Some binding sites are oily and some are charged, and this one is both at once. On the target, F74, L78, M103, A104 and P106 offer greasy surface, while R71, K101, K129 and K130 bring positive charge to the same neighbourhood. A binder has to bury hydrophobic side chains against the first group and answer the charges of the second, often with residues only a few positions apart.

The target is the pyridoxal phosphate homeostasis protein, which binds the active form of vitamin B6 and helps keep its supply in balance. The binder is a nanobody, a single antibody domain that reaches its target mostly through three loops, CDR1 to CDR3. Everything said here about structure and binding was computed; none of it was measured.

Target sequence: MWKAGSMSAELGIGFALRAVNERVQQAVARRPRELPAIQPRLVAVSKTKPADMVIEAYNHGQRIFGENYVRVLFQTALILSSCPEIKWHFIGHLQKQNVNKLMAVPNLFMLETVDSMKLADKVNSSWQKKGSPERLKVMVQVNTSGEESKHGLLPSETVAMVEHVKAKCPSLEFVGLMTIGSFGHDLSQGPNPDFQVLVSLREELCQKLHIPVDQVELSMGMSVDFQHAIEVGSTNVRIGSTIFGERDYSKKAALDKPTAELKAPVEMAQAH

Starting nanobody: EVQLVESGGGLVQAGGSLRLSCVASGITIDDNVMAWYRQPPGNERDWVATIWDDLSGSADSVKGRFTVSRDNAKNTLYLQMNSLEPEDTATYYCWDGDSLIWGQGTLVTVSS

Co-folded model of the target and the binder:
């Protein structure tokens, strides 16, 4: 396997992006013909990475980046004025008191984490008052695992939520469904059940609201399972460490060493 | 009663400088996301610069020439514009991103 081990961290962000994009295309080629022929979006998740890593990825052609925290996103976005085509996805939990600030982020492209009608209404009003000529793209986040500690709507609430966004939120463009799912699913035990719930929910949604299936995106799949996610229908994958690697401390390669991501859960309690 | 009032616009020759002011009344801007936008004649409104707490940034087209700042004691946002170019000709708007209020704008004309 030409991508085995920690080859991407050894060769830098440009090589890592090429390698991830090739793996995305391999998964697309294995995708059943019955699924919509949508080119998956690669979201490079920058989280706590320095802005110079975001710039390096941008210079290698990456345009779509994801962030979990409004202040971190603002800090990074304000520094990156030299990246005019950057498209930010907010993929963290959005508290109502931060809605107006999020709407002020330069180059905000998509909010993936709408999880209540009240939040949708506030986002709609805030975006309208900003006066952007285009609607803000949004996804509805679904709690597919049933864990109470996870954010997102119950599957049973999702059709009503999408109907609310489409009927009552004219400044928002419903794009699709998003899930994080439970951590650590073992694919030797079968397909990821969180992804199956989201796929089935898209079918139900499209039938009930008369929406073509190829107009509803699925945001699911991360560094450890994005190829499987694409093979079962994902159109939007959120990849962090596989692209950006470990923190680079000059004298010590972070190759094959444990990552700080597992050792610093407090700052990153939002999305997995 | 909430208002943002811009001032300091006018006619200036290329290479010159101006300082725009935006005075807020009816609200306090201390912790707000505050921004400058501009609308060139016949064009869409473009982002210029933003300040929030200790964070600030500006559009690439004005980077190094324009500086956003604020004085919380005067409840005022500033835009210092240096090395002005004819392409900077626009109506400049102050925006409070927290209260979602726009100012009425101040015209800047840069002559060659």
């Amino acid at each position: 396997m030409w991508k085995a081990g920690s080859m991407s961290a050894e060769l830098g962000i440009g090589f890592a992006l090429r390698a991830v994009n090739e793996r995305v295309q391999q998964a697309v080629a294995r995708r059943p013909r019955e699924l919509p022929a949508i080119q998956p979006r690669l979201v490079a998740v920058s989280k706590t990475k320095p802005a110079d890593m975001v710039i390096e990825a941008y210079n290698h052609g990456q345009r779509i980046f994801g962030e979990n925290y409004v202040r971190v996103l603002f800090q990074t976005a304000l520094i990156l004025s030299s990246c005019p085509e950057i498209k930010w996805h907010f993929i963290g939990h959005l508290q109502k008191q931060n809605v107006n600030k999020l709407m002020a982020v330069p180059n905000l492209f998509m909010l993936e984490t709408v999880d209540s009608m009240k939040l949708a209404d506030k986002v709609n009003s805030s975006w309208q008052k900003k006066g952007s000529p285009e609607r803000l793209k949004v996804m509805v986040q679904v709690n597919t695992s049933g864990e109470e500690s996870k954010h997102g709507l119950l599957p049973s609430e999702t059709v009503a939520m999408v109907e609310h966004v489409k009927a009552k939120c004219p400044s928002l463009e419903f794009v699709g469904l998003m899930t994080i799912g439970s951590f650590g699913h073992d694919l030797s035990q079968g397909p990821n059940p969180d992804f199956q719930v989201l796929v089935s929910l898209r079918e139900e949604l499209c039938q009930k609201l008369h929406i073509p299936v190829d107009q509803v995106e699925l945001s699911m799949g991360m560094s450890v399972d994005f190829q499987h996610a694409i093979e079962v229908g994902s159109t939007n994958v959120r990849i962090g460490s596989t692209i950006f690697g470990e923190r680079d401390y000059s004298k010590k390669a972070a190759l094959d060493k444990p990552t700080a991501e597992l050792k610093a859960p407090v700052e990153m309690a939002q999305a997995h | 009663e909430v208002q943002l009032v811009e001032s300091g616009g006018g006619l200036v020759q290329a290479g010159g400088s101006l300082r725009l002011s935006c005075v807020a009344s009816g609200i306090t801007i201390d912790d707000n996301v505050m921004a400058w936008y501009r609308q060139p004649p016949g064009n869409e409104r473009d982002w210029v610069a933003t300040i929030w707490d200790d964070l600030s940034g500006s559009a690439d087209s004005v980077k190094g020439r324009f500086t956003v700042s604020r004085d919380n004691a005067k409840n005022t946002l500033y835009l210092q514009m240096n090395s002005l170019e004819p392409e900077d000709t626009a109506t400049y708007y102050c925006w409070d991103g927290d209260s979602l209020i726009w100012g009425q704008g101040t015209l800047v004309t840069v002559s060659s």

Residues are numbered sequentially along each chain, so the nanobody numbers don't follow an antibody scheme. In the starting model, CDR1 placed V33 on the target's F74, K101 and A104. CDR2 supplied W52 and L55 as hydrophobic contacts and D53 and D54 as acidic partners for R71. CDR3 laid W95 on A104 and K130, paired D98 with K101, and rested L100 on N100, S126 and K129. Each mutant below was compared with the template, meaning the best design up to that point.

The first mutant was S99N, in CDR3. The nanobody's S99 had no steady contact with the target, although its neighbours D98 and L100 both did. For the nanobody in complex with the target, S99N was predicted to be an affinity-enhancing change, and it became the template. The contacts don't explain why: N99 made no steady contact either, and the nanobody's W95 even lost its packing on the target's A104.

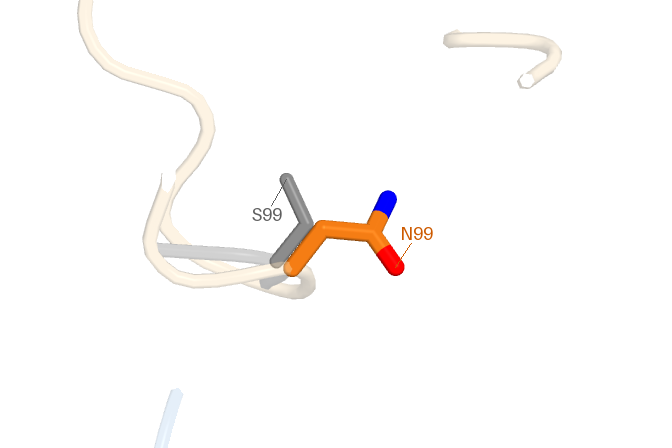
S99N in CDR3, with the old side chain in gray and the new one in orange; no target residue, which would be blue, is close enough to be drawn. In every panel, a dashed line is a polar contact in that particular model; a bond that most other predictions lack is treated as absent in the text.

Next came W52Y, in CDR2. The nanobody's W52 lay across the target's R71, F74 and K101, a mix of one aromatic and two basic residues. The complex with the W52Y mutant was predicted to bind about as tightly as the template, which stayed as it was. Y52 still packed on F74 and K101, and it exchanged its packing on R71 for a hydrogen bond. The nanobody's L55 lost its contacts with R71 and F74. Tyrosine is also aromatic, which probably let it do much of tryptophan's work here.

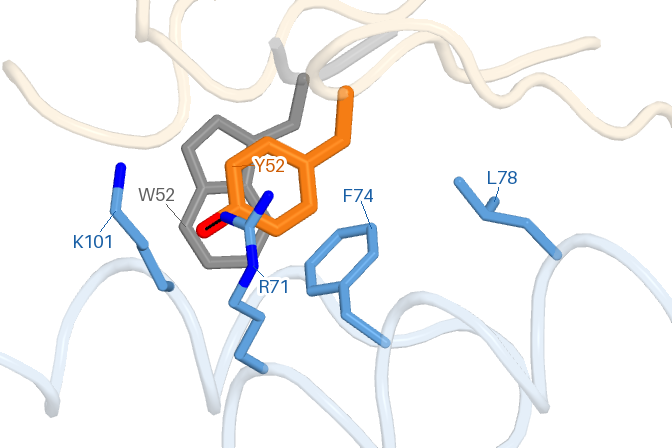
W52Y in CDR2, beside the target's R71, F74, L78 and K101.

V33I/S56T paired a CDR1 replacement with one in CDR2. V33 of the nanobody packed on the target's F74 and K101, while S56 only grazed L78. Both replacements were small, each adding one methyl group. The double mutant was expected to bind the target much less tightly than the template, so neither replacement was kept. I33 kept both of its contacts and picked up A104, and T56 touched L78 as lightly as S56 had. The losses were elsewhere: the hydrogen bond from the backbone of the nanobody's D31 to K101, and the packing of L55 on R71 and F74. The extra bulk may have disturbed the fit, but the pair can't show which replacement was responsible.

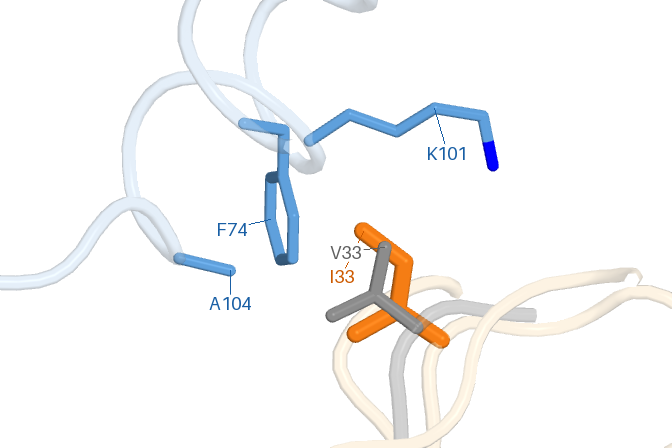
V33I in CDR1, facing the target's F74, K101 and A104.

G57Y put a large aromatic ring where CDR2 had no side chain at all. The nanobody's G57 made only slight contact with the target's L78. The prediction placed G57Y far below the template, and the glycine stayed. Y57 could not be positioned with any confidence, so there are no new contacts to interpret. A likely reason is size, since a glycine this close to the target leaves little space for a ring.

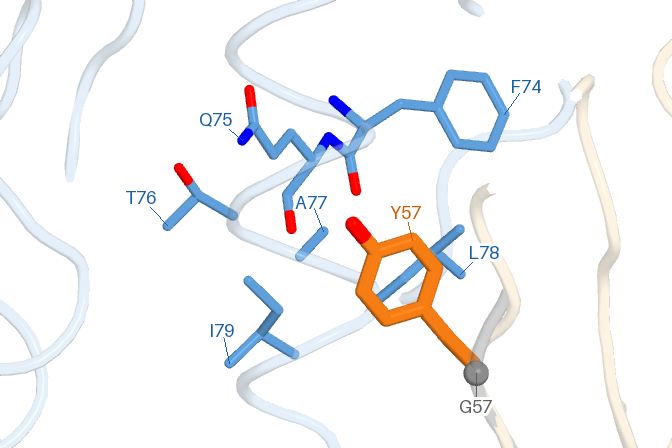
G57Y in CDR2, laid onto the earlier design's pose near the target's F74, Q75, T76, A77, L78 and I79.

N32D, in CDR1, gave a neutral side chain a negative charge. The nanobody's N32 sat at the edge of the interface, just touching the target's K101. The replacement was predicted to leave binding essentially unchanged, and N32 stayed in the template. D32 touched K101 as lightly as before and formed no salt bridge. An acid near a lysine seems to bring little unless the two actually pair, and K101 already had a partner in the nanobody's D98.

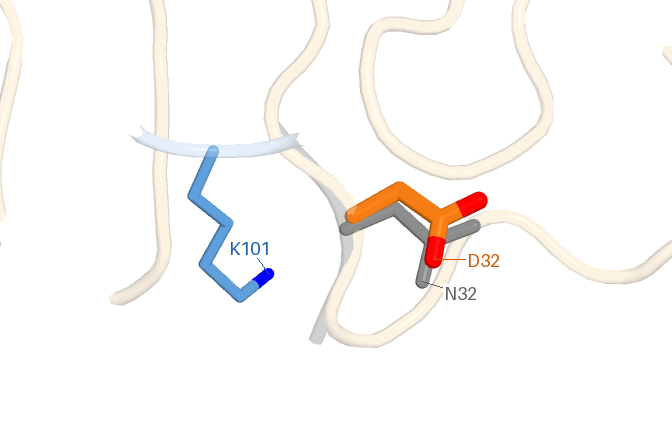
N32D in CDR1, near the target's K101.

L100Y turned to the tip of CDR3. The nanobody's L100 packed on the target's N100, S126 and K129, so the replacement exchanged a compact, flexible side chain for a flat, rigid ring. For the nanobody in complex with the target, this was predicted to be a strongly affinity-reducing change, and L100 was retained. Y100 packed on K129 and K130 but gave up N100 and S126, and the whole pose shifted. Three other nanobody contacts went with it: E44 on P133, W47 on P106 and L55 on F74. The larger ring probably didn't fit where leucine had been.

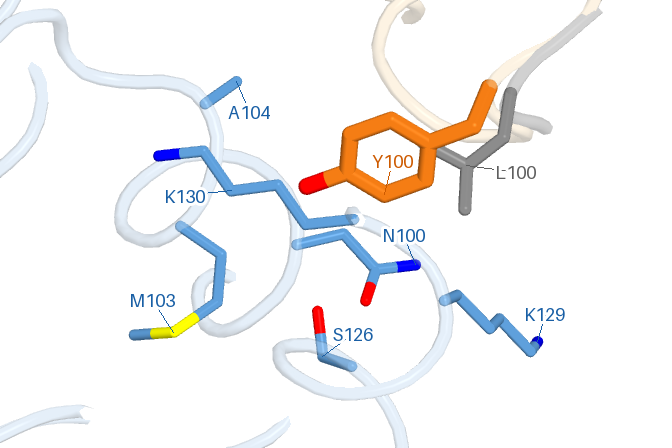
L100Y in CDR3, with the old nanobody laid onto the new pose, near the target's N100, M103, A104, S126, K129 and K130.

D54R/S58Y changed two CDR2 positions. The nanobody's D54 formed a salt bridge with the target's R71, and the backbone of S58 made a hydrogen bond to S81. The complex with this double mutant was predicted to bind far less tightly than the template, which was left alone. R54 made no steady contact, and Y58 only brushed L78 and S81. The nanobody's T50 gained F74 and W95 gained A104, but the backbone bond from D31 to K101 was lost, as was the packing of W47 on L78 and of L55 on R71. Arginine at 54 put a positive charge where an acid had paired with R71, a likely handicap, though the share due to S58Y is unknown.

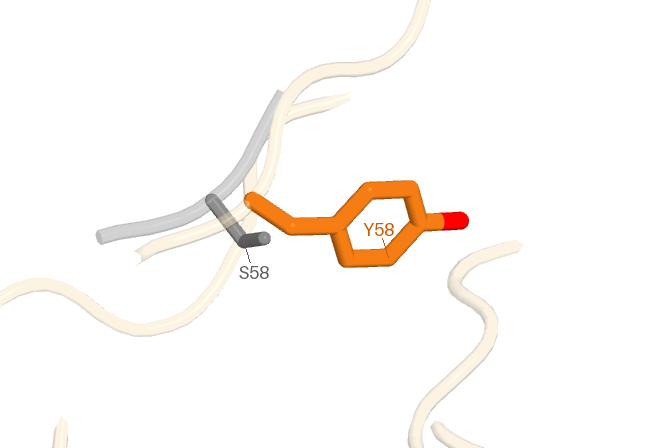
S58Y in CDR2; no target residue is close enough to be drawn.

L55A cut a CDR2 side chain down to a single methyl group. The nanobody's L55 had packed on the target's R71, F74 and Q75. The mutant was expected to bind the target much less tightly than the template, so leucine remained. A55 made only light contact with Q75 and L78. T50 gained F74, but W47 lost L78, D54 lost its salt bridge with R71, and W102 lost its packing on K130. Alanine was probably too small to cover the surface that leucine had covered.

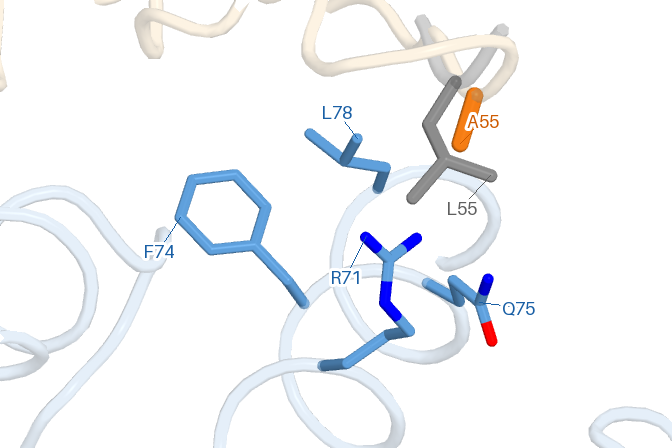
L55A in CDR2, against the target's R71, F74, Q75 and L78.

W52L returned to the CDR2 tryptophan that packed on the target's R71, F74 and K101, this time with a side chain that is greasy but not aromatic. The prediction put W52L far below the template, and W52 stayed. L52 had no reliable position in the model. Set beside W52Y, which held level, this suggests that the position needs an aromatic ring and that hydrophobicity alone is not enough.

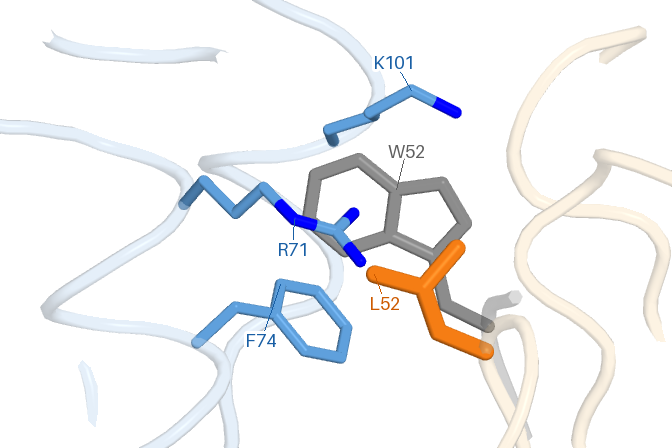
W52L in CDR2, by the target's R71, F74 and K101.

W95D/L100F changed two CDR3 residues together. The nanobody's W95 packed on the target's K130, and L100 on N100, S126 and K129. Binding was predicted to weaken greatly, and both original residues were kept. Neither D95 nor F100 could be placed with confidence. Aspartate could in principle attract K130, but it gives up tryptophan's broad hydrophobic surface, which may have mattered more. The pair can't divide the blame between the two positions.

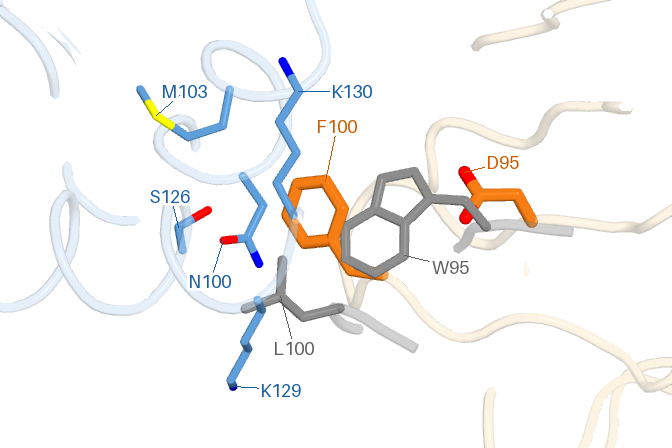
L100F and W95D in CDR3, around the target's N100, M103, S126, K129 and K130.

D53E/L100M made two conservative replacements, one in CDR2 and one in CDR3. The nanobody's D53 formed a salt bridge with the target's R71, and L100 packed on N100, S126 and K129. For the nanobody in complex with the target, the pair was predicted to be an affinity-enhancing change, and both replacements entered the template. E53 kept the salt bridge. M100 packed on N100, M103, K129 and K130, reaching two residues that leucine had not. T50 gained F74, D60 gained P84 and K63 gained S82, while the D31 backbone bond to K101, the packing of W47 on L78 and the D54 salt bridge were lost. Methionine's longer, flexible chain may have helped, but the two replacements were not tested apart.

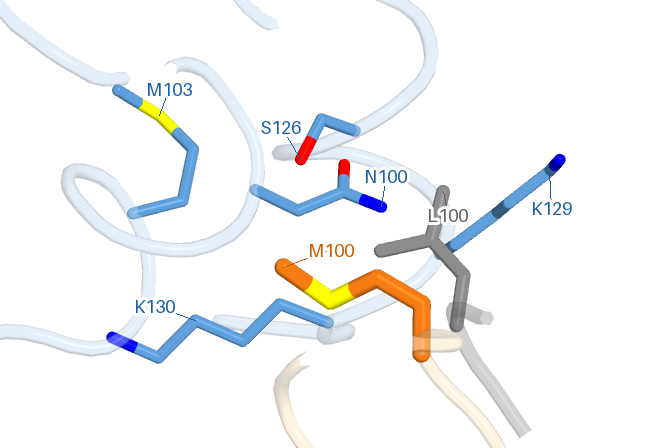
L100M in CDR3, among the target's N100, M103, S126, K129 and K130.

G57D/D98N joined a CDR2 replacement to one in CDR3. The nanobody's G57 lightly touched the target's L78 and S81. D98 did more, with a salt bridge to K101 and a hydrogen bond from its backbone to N100. The complex with this mutant was predicted to bind far less tightly than the template, which did not change. Neither D57 nor N98 had a confident position. Asparagine carries no charge to pair with K101, a plausible part of the loss, but G57D may have contributed too.

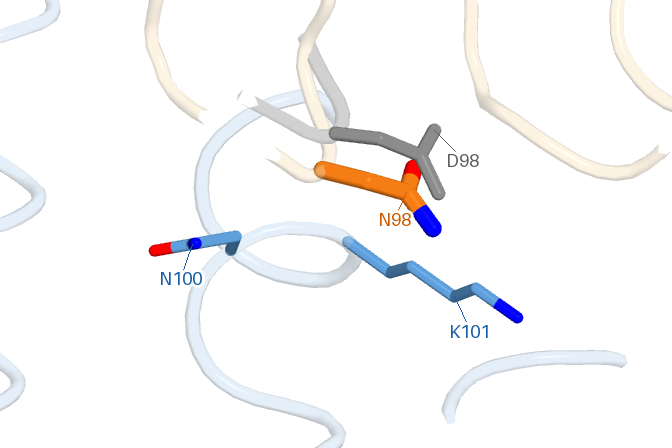
D98N in CDR3, near the target's N100 and K101.

T50I replaced a partly polar CDR2 side chain with a fully hydrophobic one. The nanobody's T50 packed on the target's F74 and L78. The mutant was expected to bind the target more tightly than the template, and I50 was carried forward. It held both contacts and added P106. The pose shifted, bringing back the packing of W47 on L78 and of L55 on R71, along with the D54 salt bridge, at the cost of D60 on P84 and K63 on S82. Isoleucine's greasier surface probably suits these hydrophobic neighbours better.

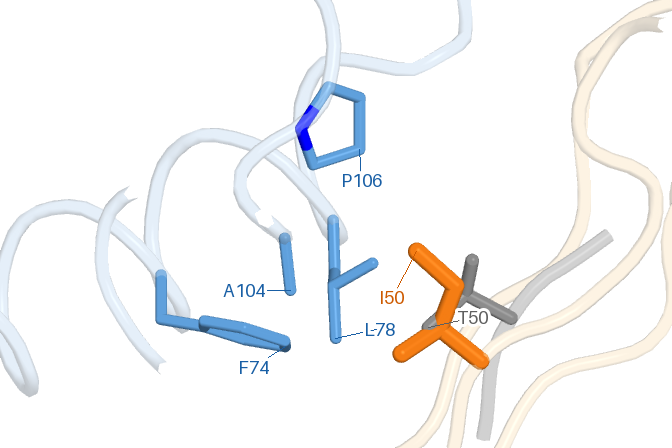
T50I in CDR2, packed near the target's F74, L78, A104 and P106.

G57Q/M100L combined a longer side chain at the CDR2 glycine with a return to leucine in CDR3. The nanobody's G57 just touched the target's L78, while M100 packed on N100, M103, S126, K129 and K130. The prediction placed the double mutant far below the template, so G57 and M100 both stayed. Neither new side chain was placed reliably. Leucine had been tolerated at 100 in earlier templates, so crowding by Q57 is a reasonable suspect, but the pair doesn't settle it.

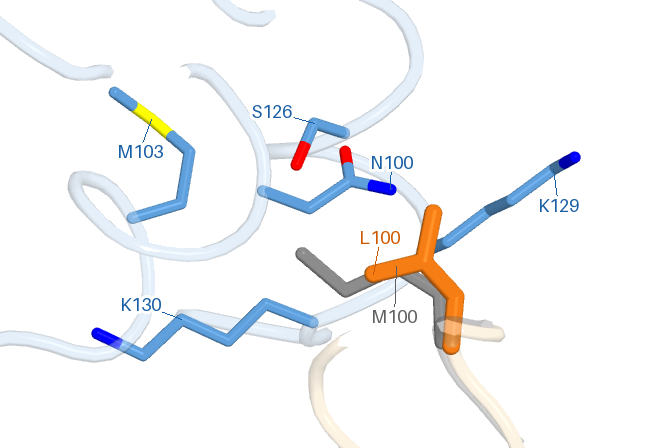
M100L in CDR3, facing the target's N100, M103, S126, K129 and K130.

G97R put a long, positively charged side chain into CDR3. The nanobody's G97 only skimmed the target's N100. The replacement was predicted to weaken binding greatly, and glycine was kept. R97 had no dependable position. Its bulk, its charge near a lysine-rich surface, or both may be to blame.

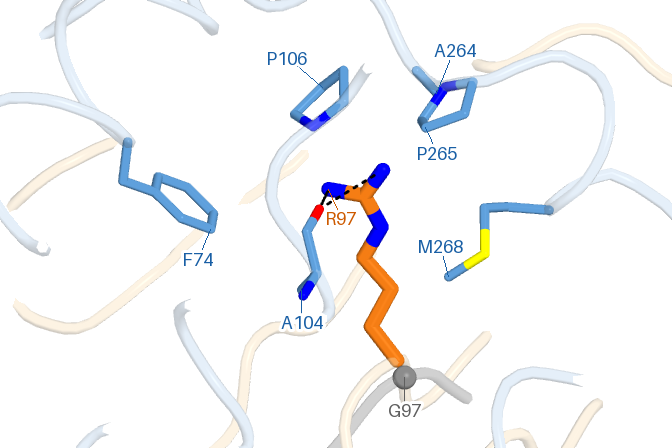
G97R in CDR3, near the target's F74, A104, P106, A264, P265 and M268.

The best design overall was therefore the template carrying S99N, D53E, L100M and T50I, predicted to bind far more tightly than the starting nanobody.

Final nanobody: EVQLVESGGGLVQAGGSLRLSCVASGITIDDNVMAWYRQPPGNERDWVAIIWEDLSGSADSVKGRFTVSRDNAKNTLYLQMNSLEPEDTATYYCWDGDNMIWGQGTLVTVSS

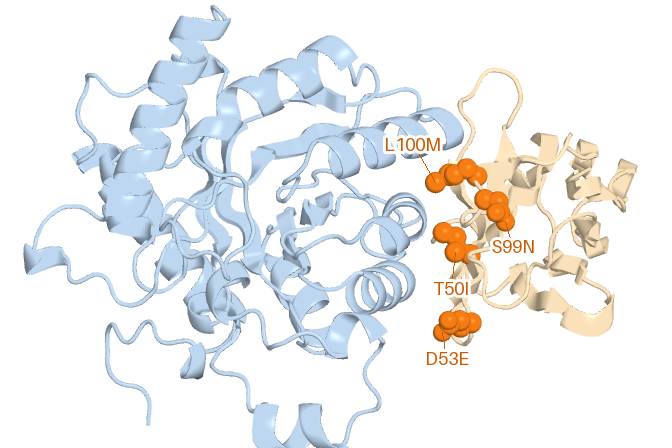
The whole final complex, with the target in pale blue, the nanobody in pale orange and the side chains that differ from the start as orange spheres.

What do the predictions favor against this target? In the middle of the site, they favor hydrophobic side chains of the right shape. Nanobody position 50 did better with isoleucine than with threonine, against F74, L78 and P106. Position 55 needed more than alanine to cover R71 and Q75. Position 52 called for an aromatic ring over R71, F74 and K101, with tryptophan and tyrosine about equal and leucine much poorer.

Around that core, the basic residues want acids that truly pair with them. E53 and D54 both face R71 in the final model, and D98 faces K101. The evidence for D54 and D98 comes from double mutants, and D54's salt bridge was absent from one improved design, so it may be helpful rather than essential. An acid that merely sits near a lysine, as at position 32, offered no clear gain.

At position 100, a flexible, unbranched methionine is the favored choice and leucine a workable one, though methionine's advantage was never isolated. Tyrosine was clearly poor there, and phenylalanine failed only in company with W95D. W95 itself is best kept over A104 and K130, with the same caution.

The glycines at 57 and 97 are best left alone. Tyrosine at 57 and arginine at 97 each did great predicted harm by themselves, and both other mutants that filled position 57 also fared badly. Finally, S99N is a reminder that a replacement can help in the predictions without touching the target, for reasons the contacts don't reveal.